Client: My target is ribosome-binding factor A from Burkholderia vietnamiensis: MSRKRTSPNRNVQIADQIQRDLSELIMREVKDPRIGIVTIQSVELTPDYAHAKVYFTALTGDPEKTQEALNHASGHLHNLLFKRLHIHTVPTLHFHYDQTIEKAVEMSRLIKEANSTRAKDDDEAGAPAQDD

The starting binder is this nanobody: QVQLQESGGGLVQAGGSLRLSCAGSGRTDDLYYSAWFRQAPGKEREFVSSIRKDGSGIVYRDSVKGRFTIARDNAANAVYLQMNSLKPEDTAVYYCAAQDAYTQELYWGQGTQVTVSS

The two are predicted to dock like this:
Amino acid sequence: MSRKRTSPNRNVQIADQIQRDLSELIMREVKDPRIGIVTIQSVELTPDYAHAKVYFTALTGDPEKTQEALNHASGHLHNLLFKRLHIHTVPTLHFHYDQTIEKAVEMSRLIKEANSTRAKDDDEAGAPAQDD
Amino acid sequence: QVQLQESGGGLVQAGGSLRLSCAGSGRTDDLYYSAWFRQAPGKEREFVSSIRKDGSGIVYRDSVKGRFTIARDNAANAVYLQMNSLKPEDTAVYYCAAQDAYTQELYWGQGTQVTVSS
Repeated sequence: MSRKRTSPNRNVQIADQIQRDLSELIMREVKDPRIGIVTIQSVELTPDYAHAKVYFTALTGDPEKTQEALNHASGHLHNLLFKRLHIHTVPTLHFHYDQTIEKAVEMSRLIKEANSTRAKDDDEAGAPAQDD
Repeated sequence: QVQLQESGGGLVQAGGSLRLSCAGSGRTDDLYYSAWFRQAPGKEREFVSSIRKDGSGIVYRDSVKGRFTIARDNAANAVYLQMNSLKPEDTAVYYCAAQDAYTQELYWGQGTQVTVSS
């Protein structure tokens, strides 16, 4: 990193922008029925910005088939992303389903929903110890 | 912000029909995916059906294909689930969900009980 050339904040900002743009592009532009409700959880860029590992969870459908469909569409998505971002180099996209990430995200949502409906009313149930 | 409210649940005999509605309020303009899920006591929540804002991308869980029909009325900000030929195994709390296309935020309704007696 002899070069900050880009600060850590800029790398994160680029990855976050790719994540948001991919979410919208997948929903609006990819009509493959094997791709249902997906959430792009994170984008990992290589140091040279040539490749992006795109981690996703799938709320619907078969995760393995969803991954195949997303990777099949990756060239199309890359072209759309290139048009949208107007940056000189857009990374190639490699979609990766991670069952561990999916389970963690689902558990966090269930805990948040349960807490919003009961936690304030029922504060002695030992539930507070669980939200660590 | 965004709120989803299910209605139309109730008690019905096996072979009967129910129509669930999911009404959205708040900032609903960017909700692109809508879906129905259900959860029976002691079981994991499971996907039932989904539809895109433009009416495409309709998907059904295999066990409900041919019996359930999802539909969307964008003017009413509503999503419907027509459930025909109901079976006792369809008994569950049914939740509607919607995902914002830009933020990816997933919103859930409070659920509506469907009970199918044999």

Where do they meet?

Consultant: The site spans the target's helical Ser23, Met27 and Arg28, a loop from Val30 to Ile37, a strand from Val38 to Ile40, and another loop bearing Leu59 and Thr60. The nanobody, numbered sequentially, uses all three CDR loops plus framework Phe37 and Phe47. The structures and binding outcomes are all computational predictions, not experimental measurements.

Client: What does glutamine in place of Arg52, in the binder's CDR2, do?

Consultant: That variant ranks far lower than the start. Arg52 hydrogen-bonds to the backbone of target Val30 and lies against target Lys31, despite their like charges. Glutamine removes the charge, but the binder can no longer be placed reliably. Arginine's reach and hydrogen bonding probably outweigh any repulsion.

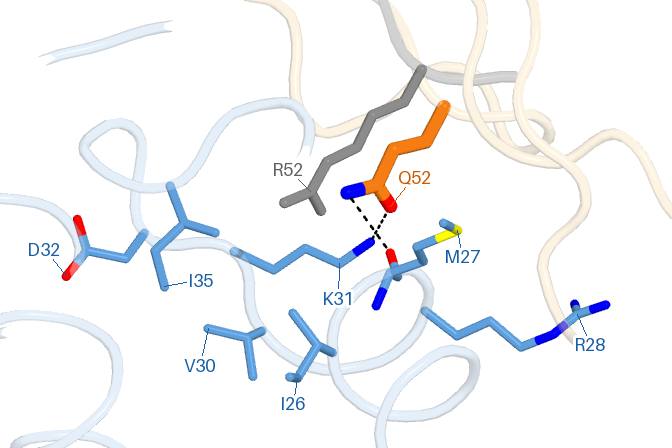
Glutamine (orange) in place of Arg52 (gray), with target residues including Val30 and Lys31 in blue. Each close-up shows one of several predicted models, with close polar atoms joined by dashes; the text goes by what most predictions agree on, which may be fewer bonds.

Client: And threonine in place of Ser56, in the same loop?

Consultant: It is predicted to be harmless, with no gain either. Both side chains only graze target Lys31, so the extra methyl group seems to have little to do. Serine stays.

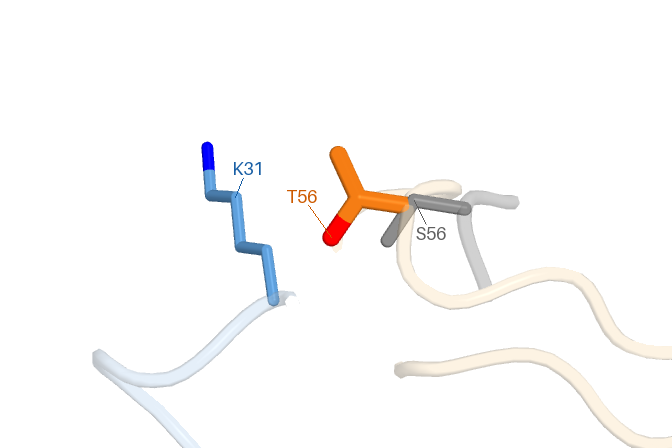
Threonine in place of Ser56, with target Lys31.

Client: What about serine in place of Asp100, in CDR3?

Consultant: The ranking is essentially unchanged. The binder shifts on the target, but serine, like aspartate, hardly reaches target Met27. The negative charge appears dispensable, though the mutation is not kept.

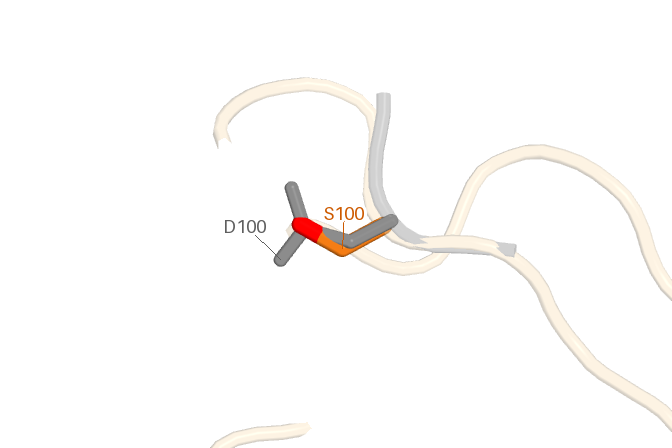
Serine in place of Asp100, with the old binder laid onto the new pose.

Client: How does asparagine in place of Gln104, also in CDR3, fare?

Consultant: The modelled interaction gets much weaker. Gln104 sits against target Ser23, Thr39 and Ile40, hydrogen-bonding to Ser23 and the Ile40 backbone. Asparagine yields no dependable complex. It has the same amide on a side chain one carbon shorter, perhaps too short to bridge helix and strand.

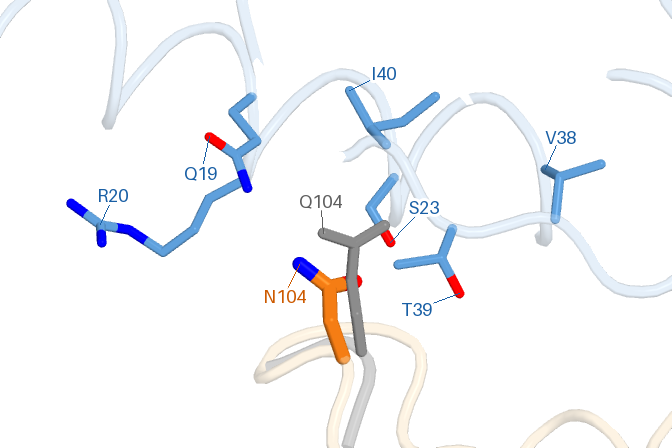
Asparagine in place of Gln104, laid onto the earlier pose, with target Ser23, Thr39 and Ile40.

Client: And asparagine in place of Asp54, in CDR2?

Consultant: This ranks lower. Asp54 forms a salt bridge with target Lys31. Neutral asparagine hydrogen-bonds to the backbone of target Arg28 instead, while binder Arg52 gains a bond to the backbone of target Ile35. Apparently these do not make up for the lost charge pair.

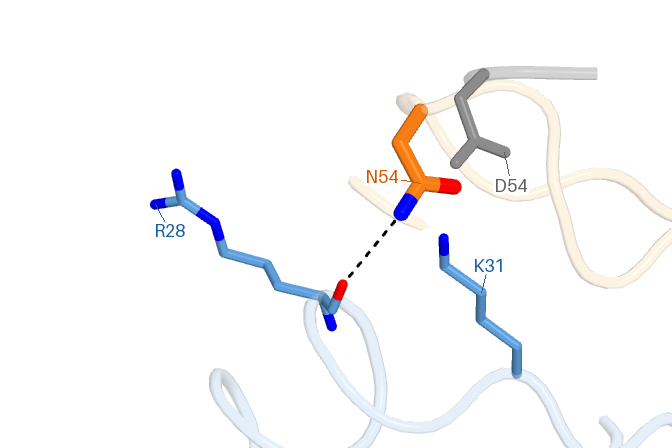
Asparagine in place of Asp54, with target Arg28 and Lys31.

Client: What happens with isoleucine in place of Gln99, in CDR3?

Consultant: It is predicted to be very harmful. Gln99 rests on target Met27 and hydrogen-bonds to target Thr39 and the Val38 backbone. With isoleucine, the binder's position becomes uncertain. A branched hydrocarbon cannot make those bonds and may leave the strand's polar groups without partners.

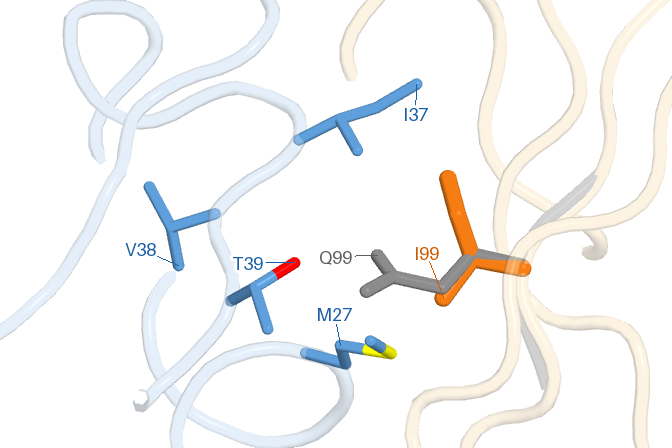
Isoleucine in place of Gln99, laid onto the earlier pose, with target Met27, Val38 and Thr39.

Client: And asparagine in place of Ala35, in CDR1?

Consultant: The variant ranks far lower. Alanine only brushes target Ile37, so lost contacts explain little, and the mutant has no trustworthy pose to inspect. There may be no room for a larger, polar group.

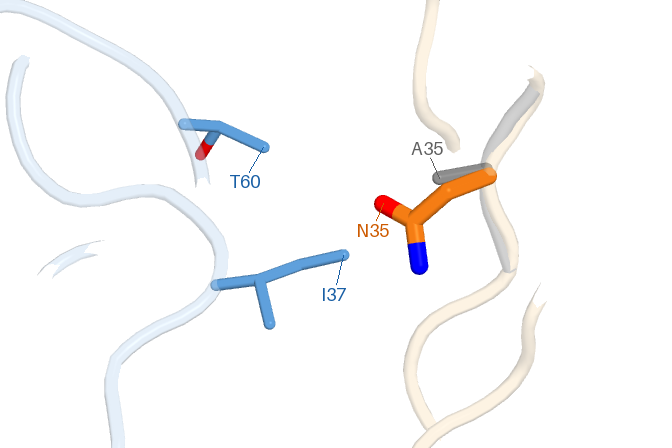
Asparagine in place of Ala35, laid onto the earlier pose, with target Ile37 and Thr60.

Client: What about isoleucine in place of the binder's Arg52?

Consultant: The modelled interaction gets far weaker, and no clear binding position emerges. Isoleucine's side chain cannot replace arginine's hydrogen bond to the target's Val30 backbone. Together with glutamine, this suggests that neither a shorter polar residue nor hydrophobic bulk substitutes for a long, charged donor.

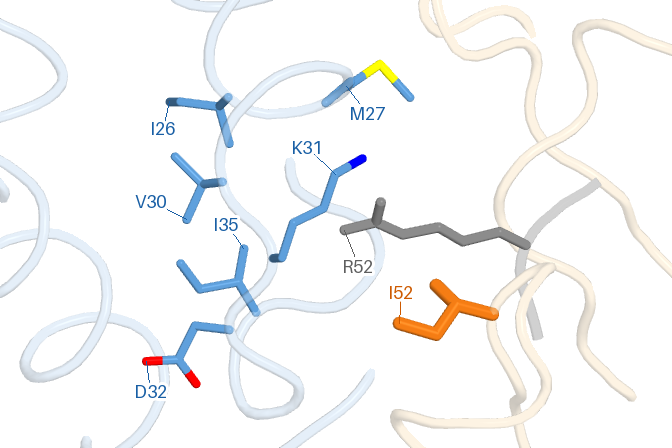
Isoleucine in place of Arg52, with target Met27, Val30 and Lys31.

Client: How about proline in place of Tyr32, in CDR1?

Consultant: That is predicted to be harmful. Tyrosine lies against target Met27 and Arg28, whereas the proline variant's contacts are uncertain. Proline removes the aromatic surface and constrains the loop's backbone, and either could be responsible.

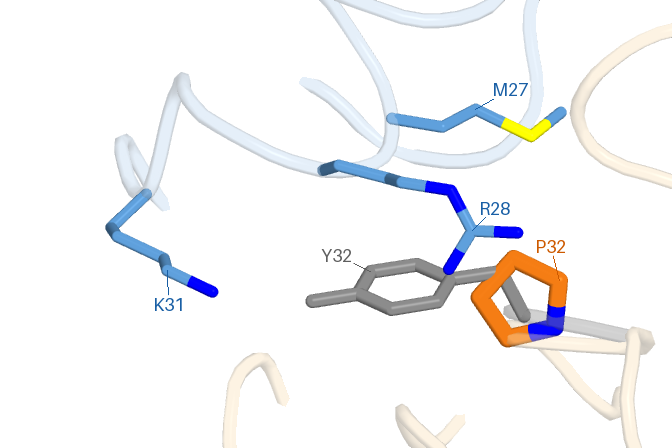
Proline in place of Tyr32, with target Met27, Arg28 and Lys31.

Client: And lysine in place of Leu106, in CDR3?

Consultant: It ranks lower. Leucine makes a hydrophobic contact with target Leu59, and with lysine the complex is poorly defined. A charge is probably unwelcome beside that nonpolar patch.

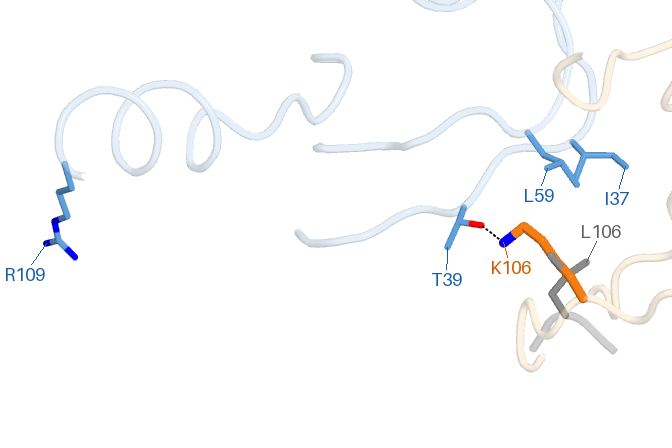
Lysine in place of Leu106, with target Ile37, Leu59 and Arg109.

Client: What does tyrosine in place of that same Leu106 do?

Consultant: The modelled interaction gets much weaker. No convincing arrangement replaces leucine's fit against target Leu59. The ring may be too bulky or rigid, and both substitutions point toward a moderately sized, nonpolar side chain here.

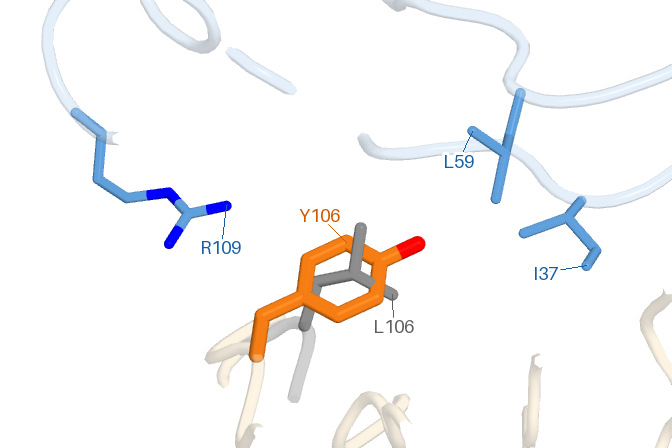
Tyrosine in place of Leu106, with target Ile37, Leu59 and Arg109.

Client: And serine in place of the binder's Gln104?

Consultant: This mutation is predicted to be very harmful, and it leaves the binding geometry in doubt. Serine can hydrogen-bond, but presumably cannot reach both target Ser23 and the Ile40 backbone as glutamine does.

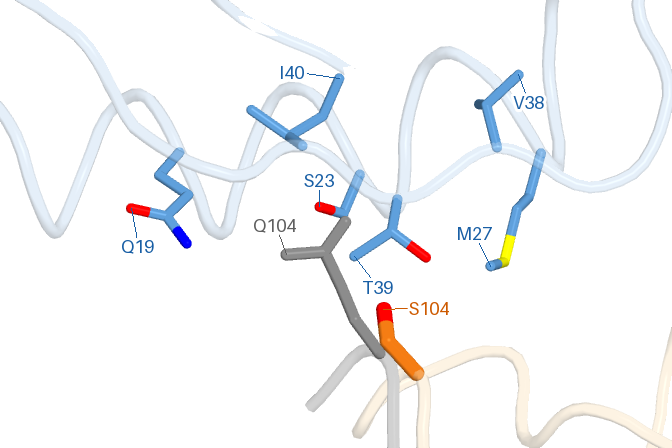
Serine in place of Gln104, with target Ser23, Thr39 and Ile40.

Client: What about tryptophan in place of Gln104?

Consultant: It too ranks far lower, with no reliable placement. The large ring probably cannot reproduce glutamine's fit between target Ser23 and Ile40. Since smaller and larger residues both do badly, length and amide chemistry seem to matter together. The start remains the best design so far.

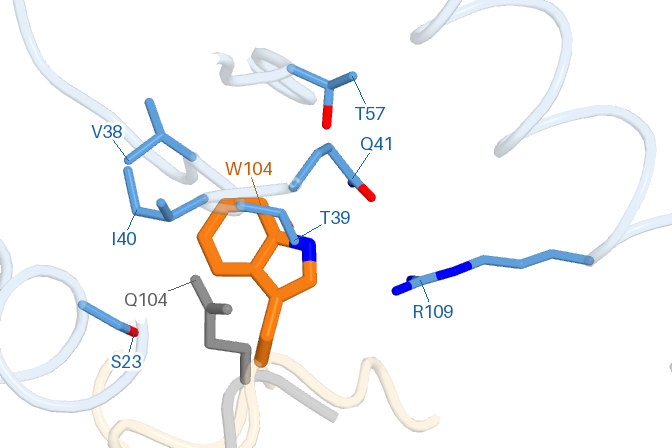
Tryptophan in place of Gln104, laid onto the earlier pose, with target Ser23, Thr39 and Ile40.

Client: How does valine in place of Gly57, in CDR2, fare?

Consultant: It ranks higher and becomes the best design so far. Glycine has no consistent target contact, while valine nestles against target Lys31 and Pro33. Binder Val59 now meets target Pro33 too, binder Phe37 meets target Ile37, and binder Arg52 hydrogen-bonds to the target's Ile35 backbone. In exchange, binder Gln99 loses its bond to target Thr39, and binder Leu106 its contact with target Leu59. Fuller coverage of the target loop plausibly outweighs those losses.

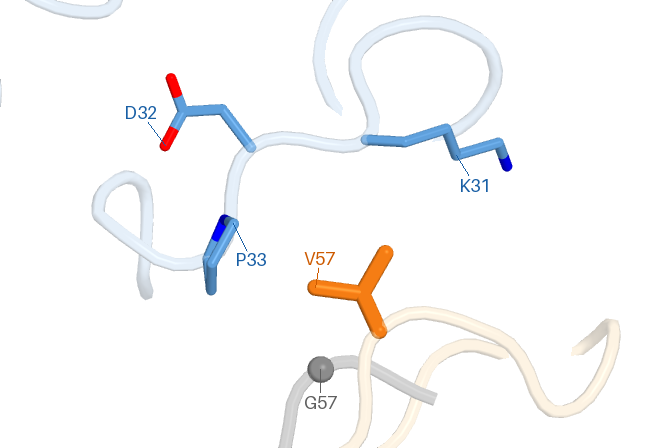
Valine in place of Gly57, with target Lys31, Asp32 and Pro33.

Client: With Val57 kept, what does isoleucine in place of Tyr33, in CDR1, do?

Consultant: It is predicted to be helpful, so the best design so far now carries both mutations. Isoleucine touches target Met27, Gly36 and Ile37, just as tyrosine does. Binder Gln99 regains its bond to target Thr39, while a salt bridge between binder Asp30 and target Arg28 disappears. A more compact hydrophobic side chain may fit better, but the contacts do not settle the reason.

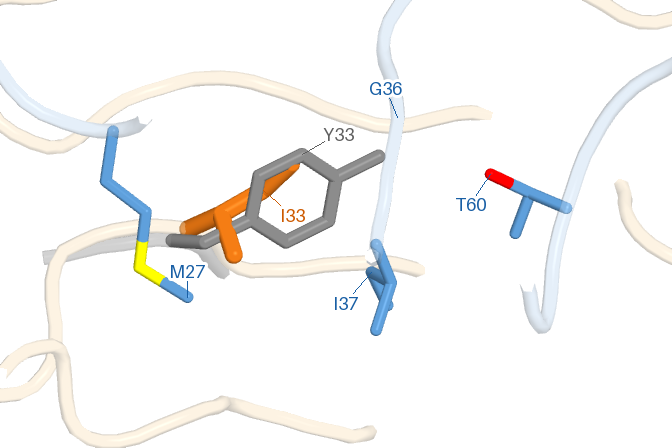
Isoleucine in place of Tyr33, with target Met27, Gly36 and Ile37.

Client: On that design, what about tryptophan in place of Gln99?

Consultant: The modelled interaction gets far weaker, so glutamine stays. Tryptophan keeps contact with target Met27 and adds target Ile37, but gives up the hydrogen bonds to target Thr39 and the Val38 backbone. Although binder Arg52 gains contact with target Met27, binder Ile33 parts from target Gly36, binder Phe37 parts from target Ile37, and the backbone bond between binder Ala101 and target Glu24 breaks. As with isoleucine here, hydrophobic surface seems a poor trade for bonds to the strand.

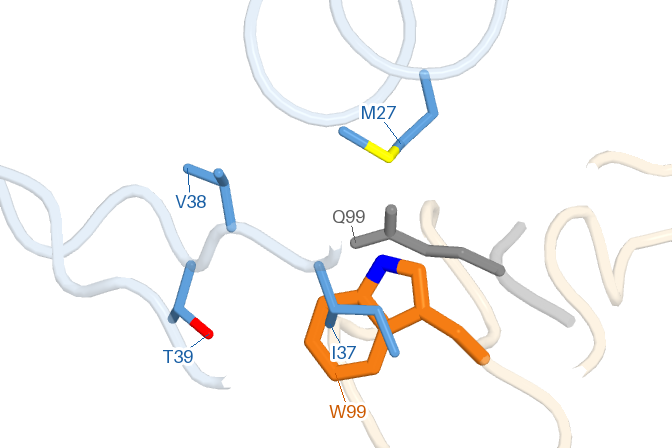
Tryptophan in place of Gln99, with target Met27, Ile37, Val38 and Thr39.

Client: Which design is best overall?

Consultant: The one with isoleucine in place of Tyr33 and valine in place of Gly57. It ranks far higher than the start, and its interface is confidently predicted. Its sequence is: QVQLQESGGGLVQAGGSLRLSCAGSGRTDDLYISAWFRQAPGKEREFVSSIRKDGSVIVYRDSVKGRFTIARDNAANAVYLQMNSLKPEDTAVYYCAAQDAYTQELYWGQGTQVTVSS

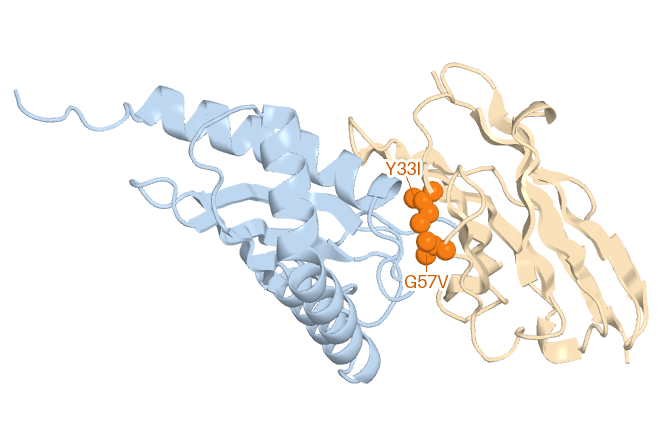
The final complex, with the target pale blue, the binder pale orange, and the Ile33 and Val57 side chains as orange spheres.

Client: So what does this target want from a binder?

Consultant: The predictions favor polar side chains that reach the target's backbone. In the final design, binder Arg52 bonds to the backbone of target Met27, Val30 and Ile35, while binder Gln99 and Gln104 link the target's helix and strand. The predictions also favor a negative charge at binder position 54, facing target Lys31.

Around these, they favor well-fitted hydrophobic contacts: binder Ile33 on target Met27, Gly36 and Ile37, binder Val57 on target Lys31 and Pro33, binder Leu106 on target Ile37 and Leu59, and the ring of binder Tyr32 on target Met27 and Arg28.

On the binder, they argue against shortening Arg52, resizing Gln104, making Gln99 hydrophobic or neutralizing Asp54, and against proline at 32, asparagine at 35, and lysine or tyrosine at 106. Positions 56 and 100 appear to tolerate small polar replacements.